# Mutations in a nanobody against a Paracoccaceae RNA-binding protein

The surface covered by the nanobody combined loops, strand residues and a short stretch of helix, with aliphatic side chains lying among charged ones. It belonged to the target, an RNA-binding protein from a Paracoccaceae bacterium. All structures and binding outcomes described here were computed, not measured in a laboratory.

Target sequence: MKELEHCRIDKWLWACRFFKTRSISHKVVEHGKVRLNGRKLRKPSTLLRITDVITLTRGDSVIVVRVLSLPLHRGSAKNSADWYANI

Starting nanobody: QVQLVESGGGLVQAGGSLRLSCTASGYTVGFNLMAWYRQAPGKERELVAAITYDGNTRYADSVKGRFTISRDNTKNTVSLQMDSLKPEDTAVYYCNAIYVYRGSRQTEDFWGQGTQVTVSS

Predicted structure:
């Protein structure tokens, strides 16, 4: 198995390059800017699984993605885009 | 035009087994994710199992240990082996496949028409 079965949402957001640092990802979740499967999250350690749907508020934009992969490390811009599907 | 065609549904006694199969016709593309969902009357559609191109899987808690998802990437086929079936597993089962276009970043989400699984007590 090349991928994690679960991944913390704060780490995943950072690994997929939605945020520059894990600390920023952590704070974004704590501040209620993220929904998982329609439910607002405040716990950055919440575990993701493939097929989960994440709604992220980033400035004035709302981004909705489906989790397709749970990587072990932060990705390049090219590789990380394969790890989620925009909805 | 991609179409997903499910087969293998039917009527089975509790404790029995069924194997669902779903094949994508049309282009031969490697889907990023393939999955089975189910919907019982009066309930919302729920994930049953999913499998990534690389073979990573997820199962709903209610089916773990009883169902096994697998895929054949050369035939664009996903299968669901359903063992130890219960009346609660009665539902329409839908095949789902997701493809992400790298250049445009567009996502296509394909669904089959569904196959009925009925488990009698």

Each candidate was made from, and compared with, the parent sequence, meaning the best design up to that point. Numbering is sequential along each chain and follows no antibody scheme. Residues belong to the nanobody unless marked as the target's.

## 1. R58→D + R102→K + R105→Y

Predicted binding strength for this candidate was far lower than for the parent sequence. In CDR2, R58 had hydrogen-bonded to target I50 and T51 and formed a salt bridge with target D52. In CDR3, R102 had paired with target D82, and R105 had rested against target A81. The candidate could not be placed reliably. Repulsion between D58 and target D52 was a plausible cause, though no mutation was isolated.

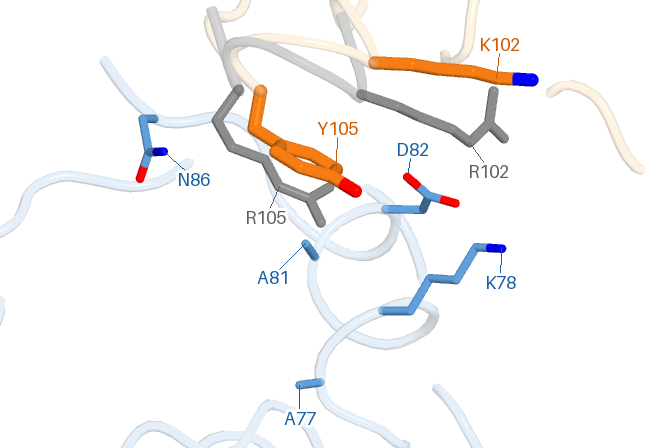
R105→Y and R102→K laid onto the parent's pose near target A77, K78, A81, D82 and N86, with old side chains gray, new ones orange and target residues blue. In every panel, a dashed line is a polar contact in that particular model; the description keeps to bonds found in a majority of the models.

## 2. V29→S + Y53→R + G55→W

This candidate was expected to bind more avidly and became the parent sequence. None of the three original residues had made steady contact. R53 in CDR2 now formed a salt bridge with target D82, whose backbone also gained a hydrogen bond from N32. S29 and W55 stayed unengaged, so the new charge pair was the likeliest explanation, although untested alone.

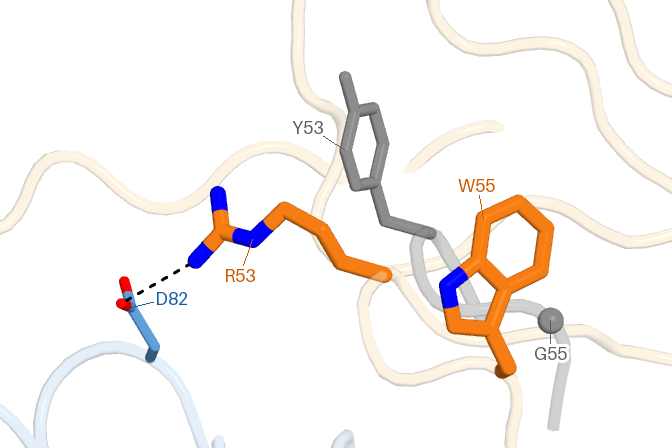
Y53→R and G55→W with target D82.

## 3. F31→L

In the model, F31→L neither helped nor hurt binding, and it was not kept. Neither side chain at this CDR1 position steadily touched the target. Elsewhere, new bonds from N56 to target S69 and L70 may have offset losses that included the R53 salt bridge.

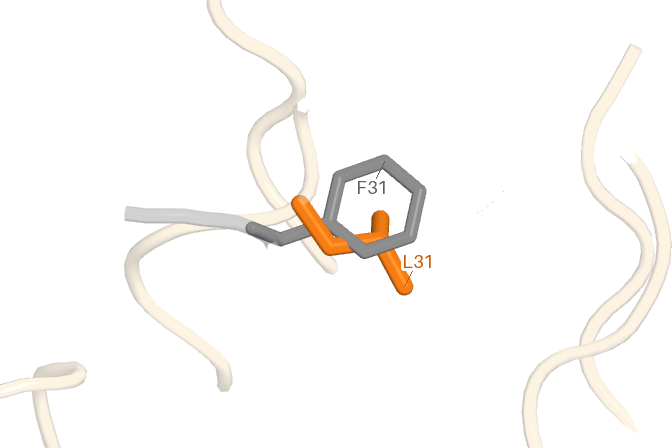
F31→L, with no target residue close enough to draw.

## 4. T52→N + Q106→R

This pair outperformed the parent sequence in predicted binding and was carried forward. T52 in CDR2 had lain against target I50, whereas the asparagine hydrogen-bonded to the backbone of target L68. Position 106 made no steady contact before or after, but its contribution could not be excluded.

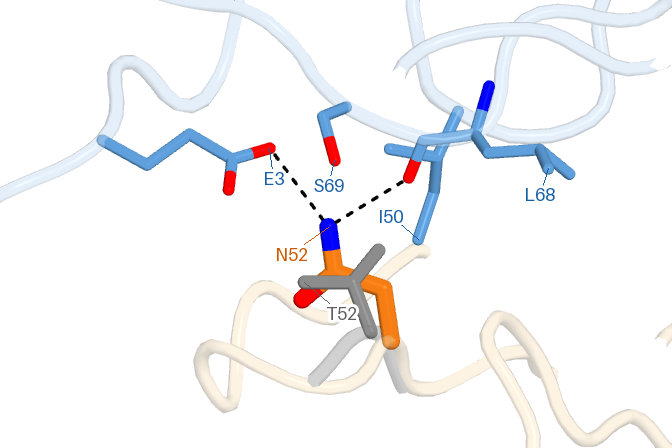
T52→N among target E3, I50, L68 and S69.

## 5. N52→D

Computed binding strength for N52→D was lower than for the parent sequence. The aspartate touched target I50 instead of bonding to the target L68 backbone, and L33 lost contact with target T51. A negative charge may have been costly beside the nonpolar isoleucine.

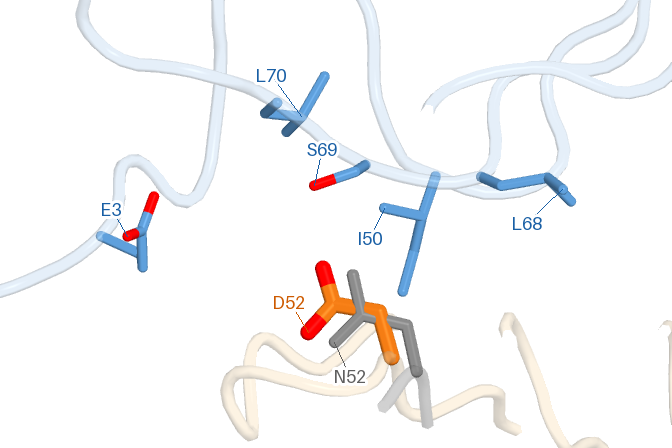
N52→D with target E3, I50, L68, S69 and L70.

## 6. N56→S

The N56→S candidate was predicted to bind far less avidly than the parent sequence. N56 in CDR2 had hydrogen-bonded to the backbone of target L4; the shorter serine settled against target I50. Although D54 gained a bond to target S69, R53 and R105 lost their contacts with target D82 and A81, suggesting that the disturbance spread to the helix.

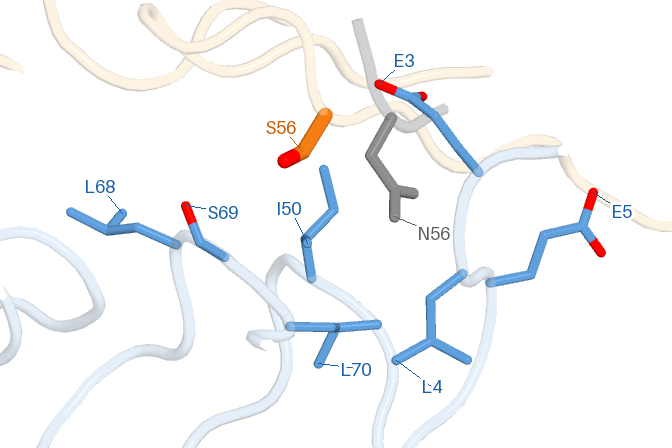
N56→S near target L4, I50, S69 and L70.

## 7. N32→S + L33→F

Together, these CDR1 mutations greatly hurt modelled binding. N32 had contacted target L68 and hydrogen-bonded to target D82, but serine only grazed them. F33 kept leucine's contacts with target T51 and L68 and lost target I50. Either shorter reach at 32 or aromatic bulk at 33 could have been responsible.

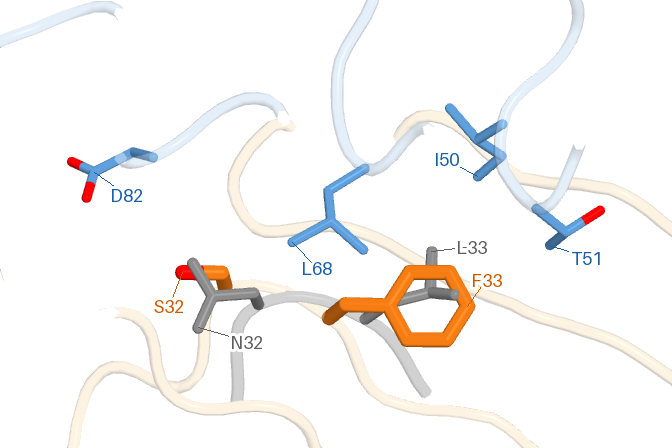
N32→S and L33→F with target I50, T51, L68 and D82.

## 8. R58→I

R58→I underperformed the parent sequence in computed binding. Isoleucine preserved the packing against target R49 and I50, but lost the hydrogen bonds to target T51 and the I50 backbone, along with the salt bridge to target D52. Those polar contacts apparently outweighed any repulsion between R58 and target R49.

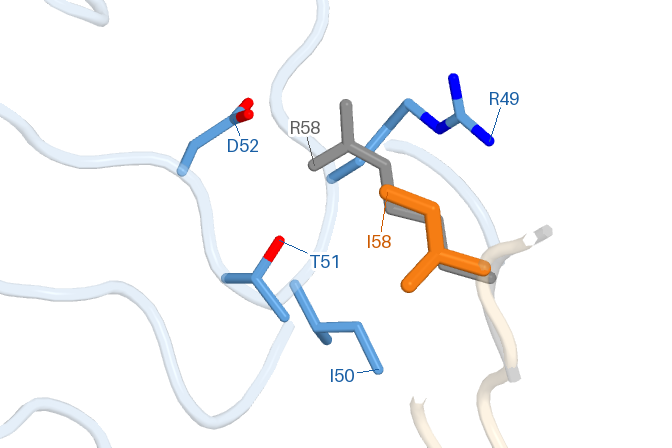
R58→I beside target R49, I50, T51 and D52.

## 9. V100→F

Predicted affinity for V100→F was below that of the parent sequence. This CDR3 valine had sat against target D82 and A85, while phenylalanine contacted target L68 and A85. I98 lost its own contact with target L68, and the R53 salt bridge disappeared. The larger ring may have displaced its neighbors, at a cost that new CDR2 hydrogen bonds did not repay.

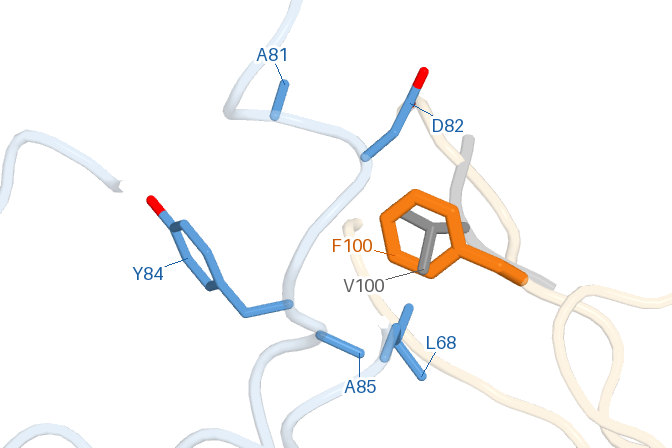
V100→F with target L68, A81, D82, Y84 and A85.

## 10. N52→S + D54→G

This candidate was expected to bind about as well as the parent sequence, which was retained. S52 exchanged the bond to the target L68 backbone for packing against target I50. D54 had only brushed target S69, and glycine likewise brushed target E3. The two mutations could have been individually neutral or mutually cancelling.

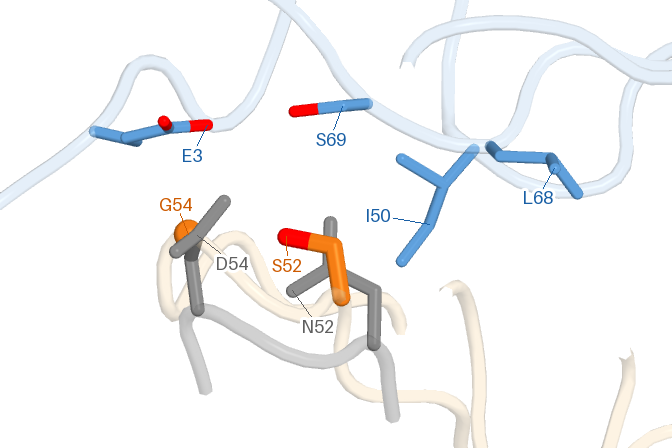
N52→S and D54→G near target E3, I50, L68 and S69.

## 11. L33→Q + N52→S + R53→Y

These mutations left predicted binding about unchanged and were not adopted. Q33 gave up packing against target I50 and T51 but hydrogen-bonded to the backbone of target V67 and L68. S52 lay against target S69 without asparagine's backbone bond, and Y53 lost the salt bridge to target D82. Gains and losses appeared to balance.

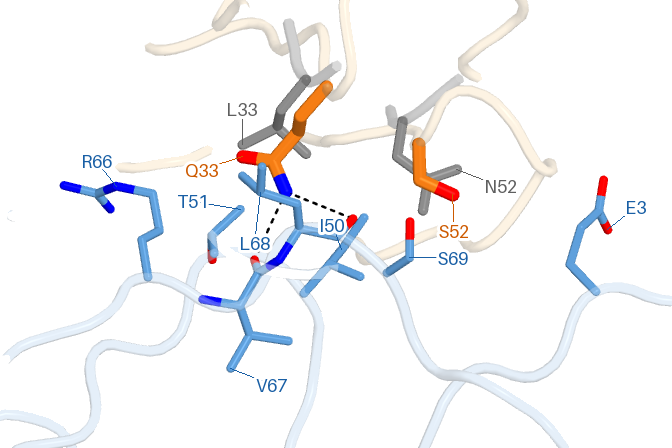
L33→Q and N52→S near target I50, T51, V67, L68 and S69.

## 12. L33→V + R105→F

This pair fell far short of the parent sequence in modelled binding. L33 had spanned target I50, T51 and L68, and R105 had touched target A81. No reliable binding pose emerged, so the contacts could not show which mutation was responsible.

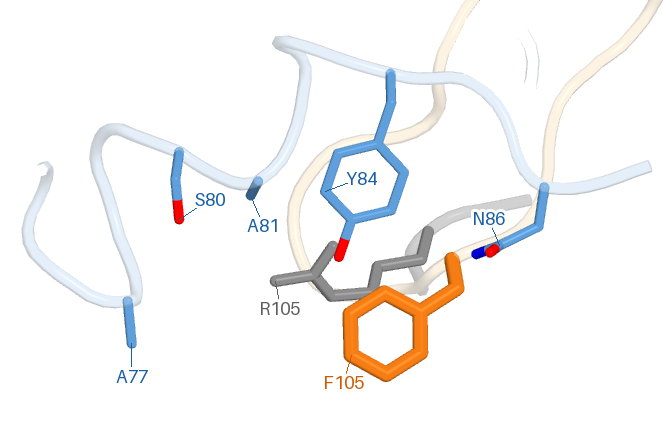
R105→F laid onto the parent's pose near target A77, S80, A81, Y84 and N86.

## 13. Y59→E + V100→W

Computed binding strength for this candidate was far lower than for the parent sequence. Position 59 stayed at the fringe of target R49. W100 contacted target L68, A85 and N86 and hydrogen-bonded to the backbone of target A81 and Y84, yet R53 and R105 lost their hold on the helix. As with phenylalanine, bulk at 100 may have cost more than it added, although E59 could also have contributed.

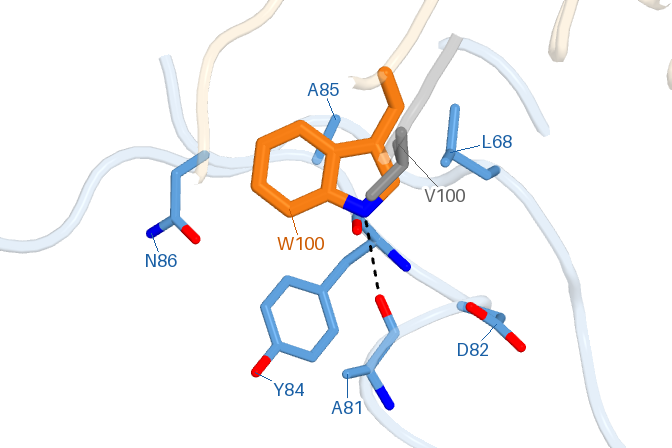
V100→W with target L68, A81, D82, Y84, A85 and N86.

## 14. R58→K + R105→Q

This candidate was predicted to bind much less avidly than the parent sequence. The nanobody adopted a different pose: K58 left the site around target I50 for target L68, A81, Y84 and A85, while position 105 moved from target A81 to target T55 and V62. Positive charge alone may not have sufficed at 58, but the two mutations were not separated.

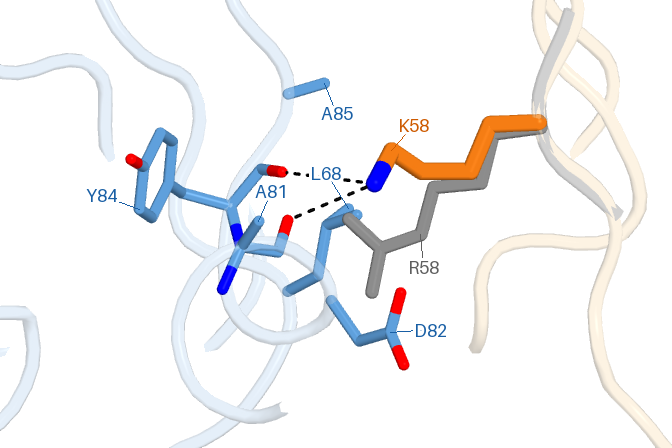
R58→K, with the parent laid onto the new pose, near target L68, A81, D82, Y84 and A85.

## 15. N52→S

Evaluated alone, N52→S helped predicted binding and entered the parent sequence. Serine gave up the bond to the target L68 backbone and fitted against target I50 and S69. D54 gained a hydrogen bond to target S69, and N56 gained one to the target L70 backbone. A small, neutral residue may have let CDR2 seat more closely. By inference, the accompanying mutations in candidates 10 and 11 had cancelled this benefit.

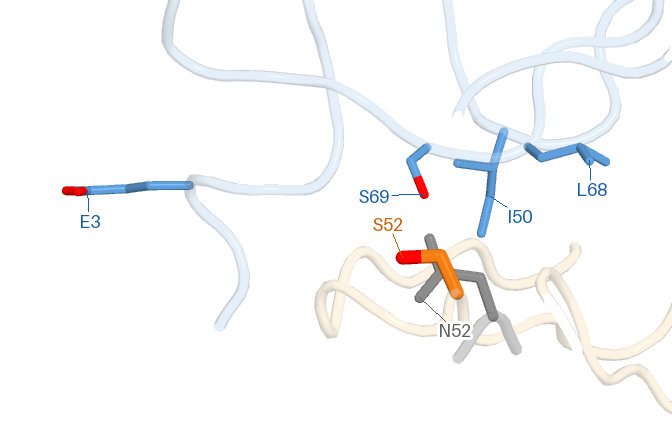
N52→S among target E3, I50, L68 and S69.

## 16. D54→Y + R102→Y

This pair underperformed the parent sequence in predicted binding. D54 had hydrogen-bonded to target S69 and W83; tyrosine instead bonded to target D82 and leaned on target W83. Y102 touched target K78 and A81, losing arginine's hydrogen bond to target N79 and salt bridge with target D82. Aromatic packing seemed a poor substitute for these polar contacts.

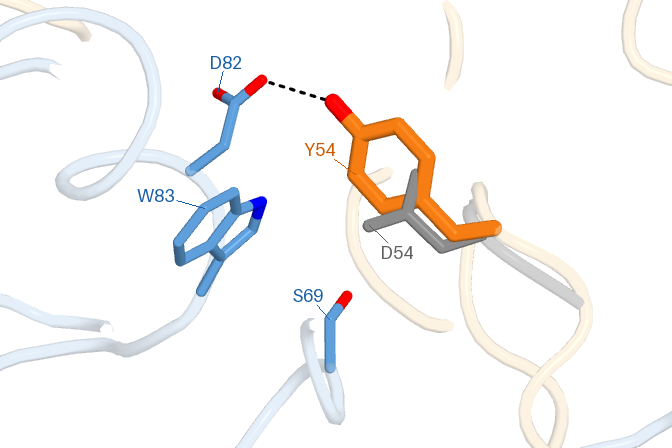
D54→Y with target S69, D82 and W83.

## 17. S52→R + Y59→G

Modelled affinity for this candidate was far below that of the parent sequence. R52 kept serine's contacts, reached target L4 and hydrogen-bonded to target S69. However, N32 lost target L68 and D82, and L33 lost target I50. The long arginine may have pushed CDR1 away, while G59, still marginal to the interface, could have loosened the backbone.

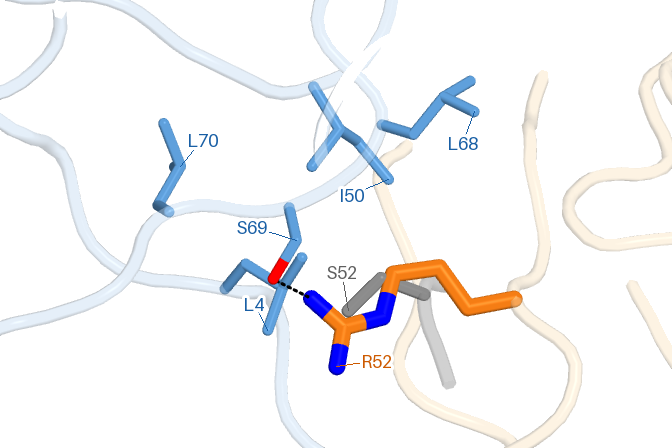
S52→R with target L4, I50, L68, S69 and L70.

## 18. N32→Y

The N32→Y candidate was expected to bind less avidly than the parent sequence. Tyrosine still touched target L68 and hydrogen-bonded to target D82, though no longer through that residue's backbone. L47 lost its packing against target T51, as did S52 and D54 against target S69, suggesting that the ring disturbed the fit elsewhere.

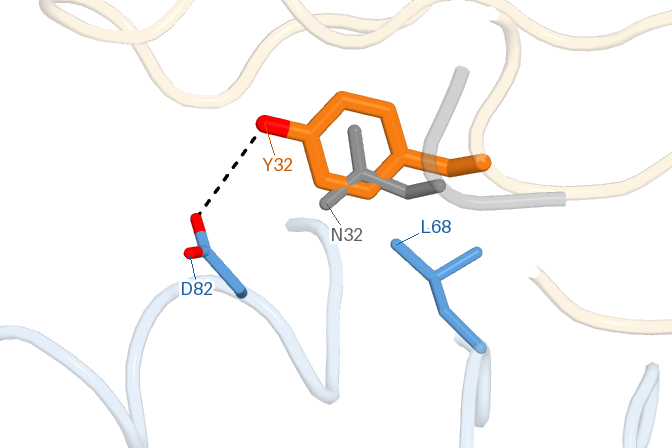
N32→Y beside target L68 and D82.

## The best design and what the target wants

Candidate 15 was the best design, with predicted binding far better than that of the starting nanobody. It carried V29→S + T52→S + Y53→R + G55→W + Q106→R.

Final sequence: QVQLVESGGGLVQAGGSLRLSCTASGYTSGFNLMAWYRQAPGKERELVAAISRDWNTRYADSVKGRFTISRDNTKNTVSLQMDSLKPEDTAVYYCNAIYVYRGSRRTEDFWGQGTQVTVSS

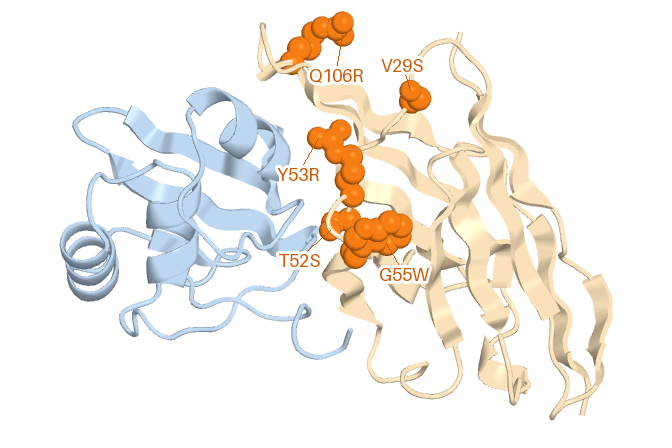
The final complex, with the target pale blue, the nanobody pale orange and side chains that differ from the start as orange spheres.

The predictions favored an aliphatic center bordered by polar contacts. L33 and I98 covered target L68, L33 and A50 met target I50, L47 met target T51, and V100 lay against target A85. Arginine suited the acidic sites, with R58 pairing with target D52 and both R53 and R102 with target D82. Along the target's L68–L70 loop, the preferred arrangement was a small, neutral serine at 52, with D54 and N56 supplying hydrogen bonds and N32 linking target L68 to the target D82 backbone. S29, W55 and R106 made no steady contact, and their individual value remained unknown.

The predictions argued against aromatic bulk at 32 or 100, a charged residue at 52, shortening N56 and replacing R58. Extra contacts from a larger side chain repeatedly came with losses at other positions, so a mutation was best judged across the whole interface.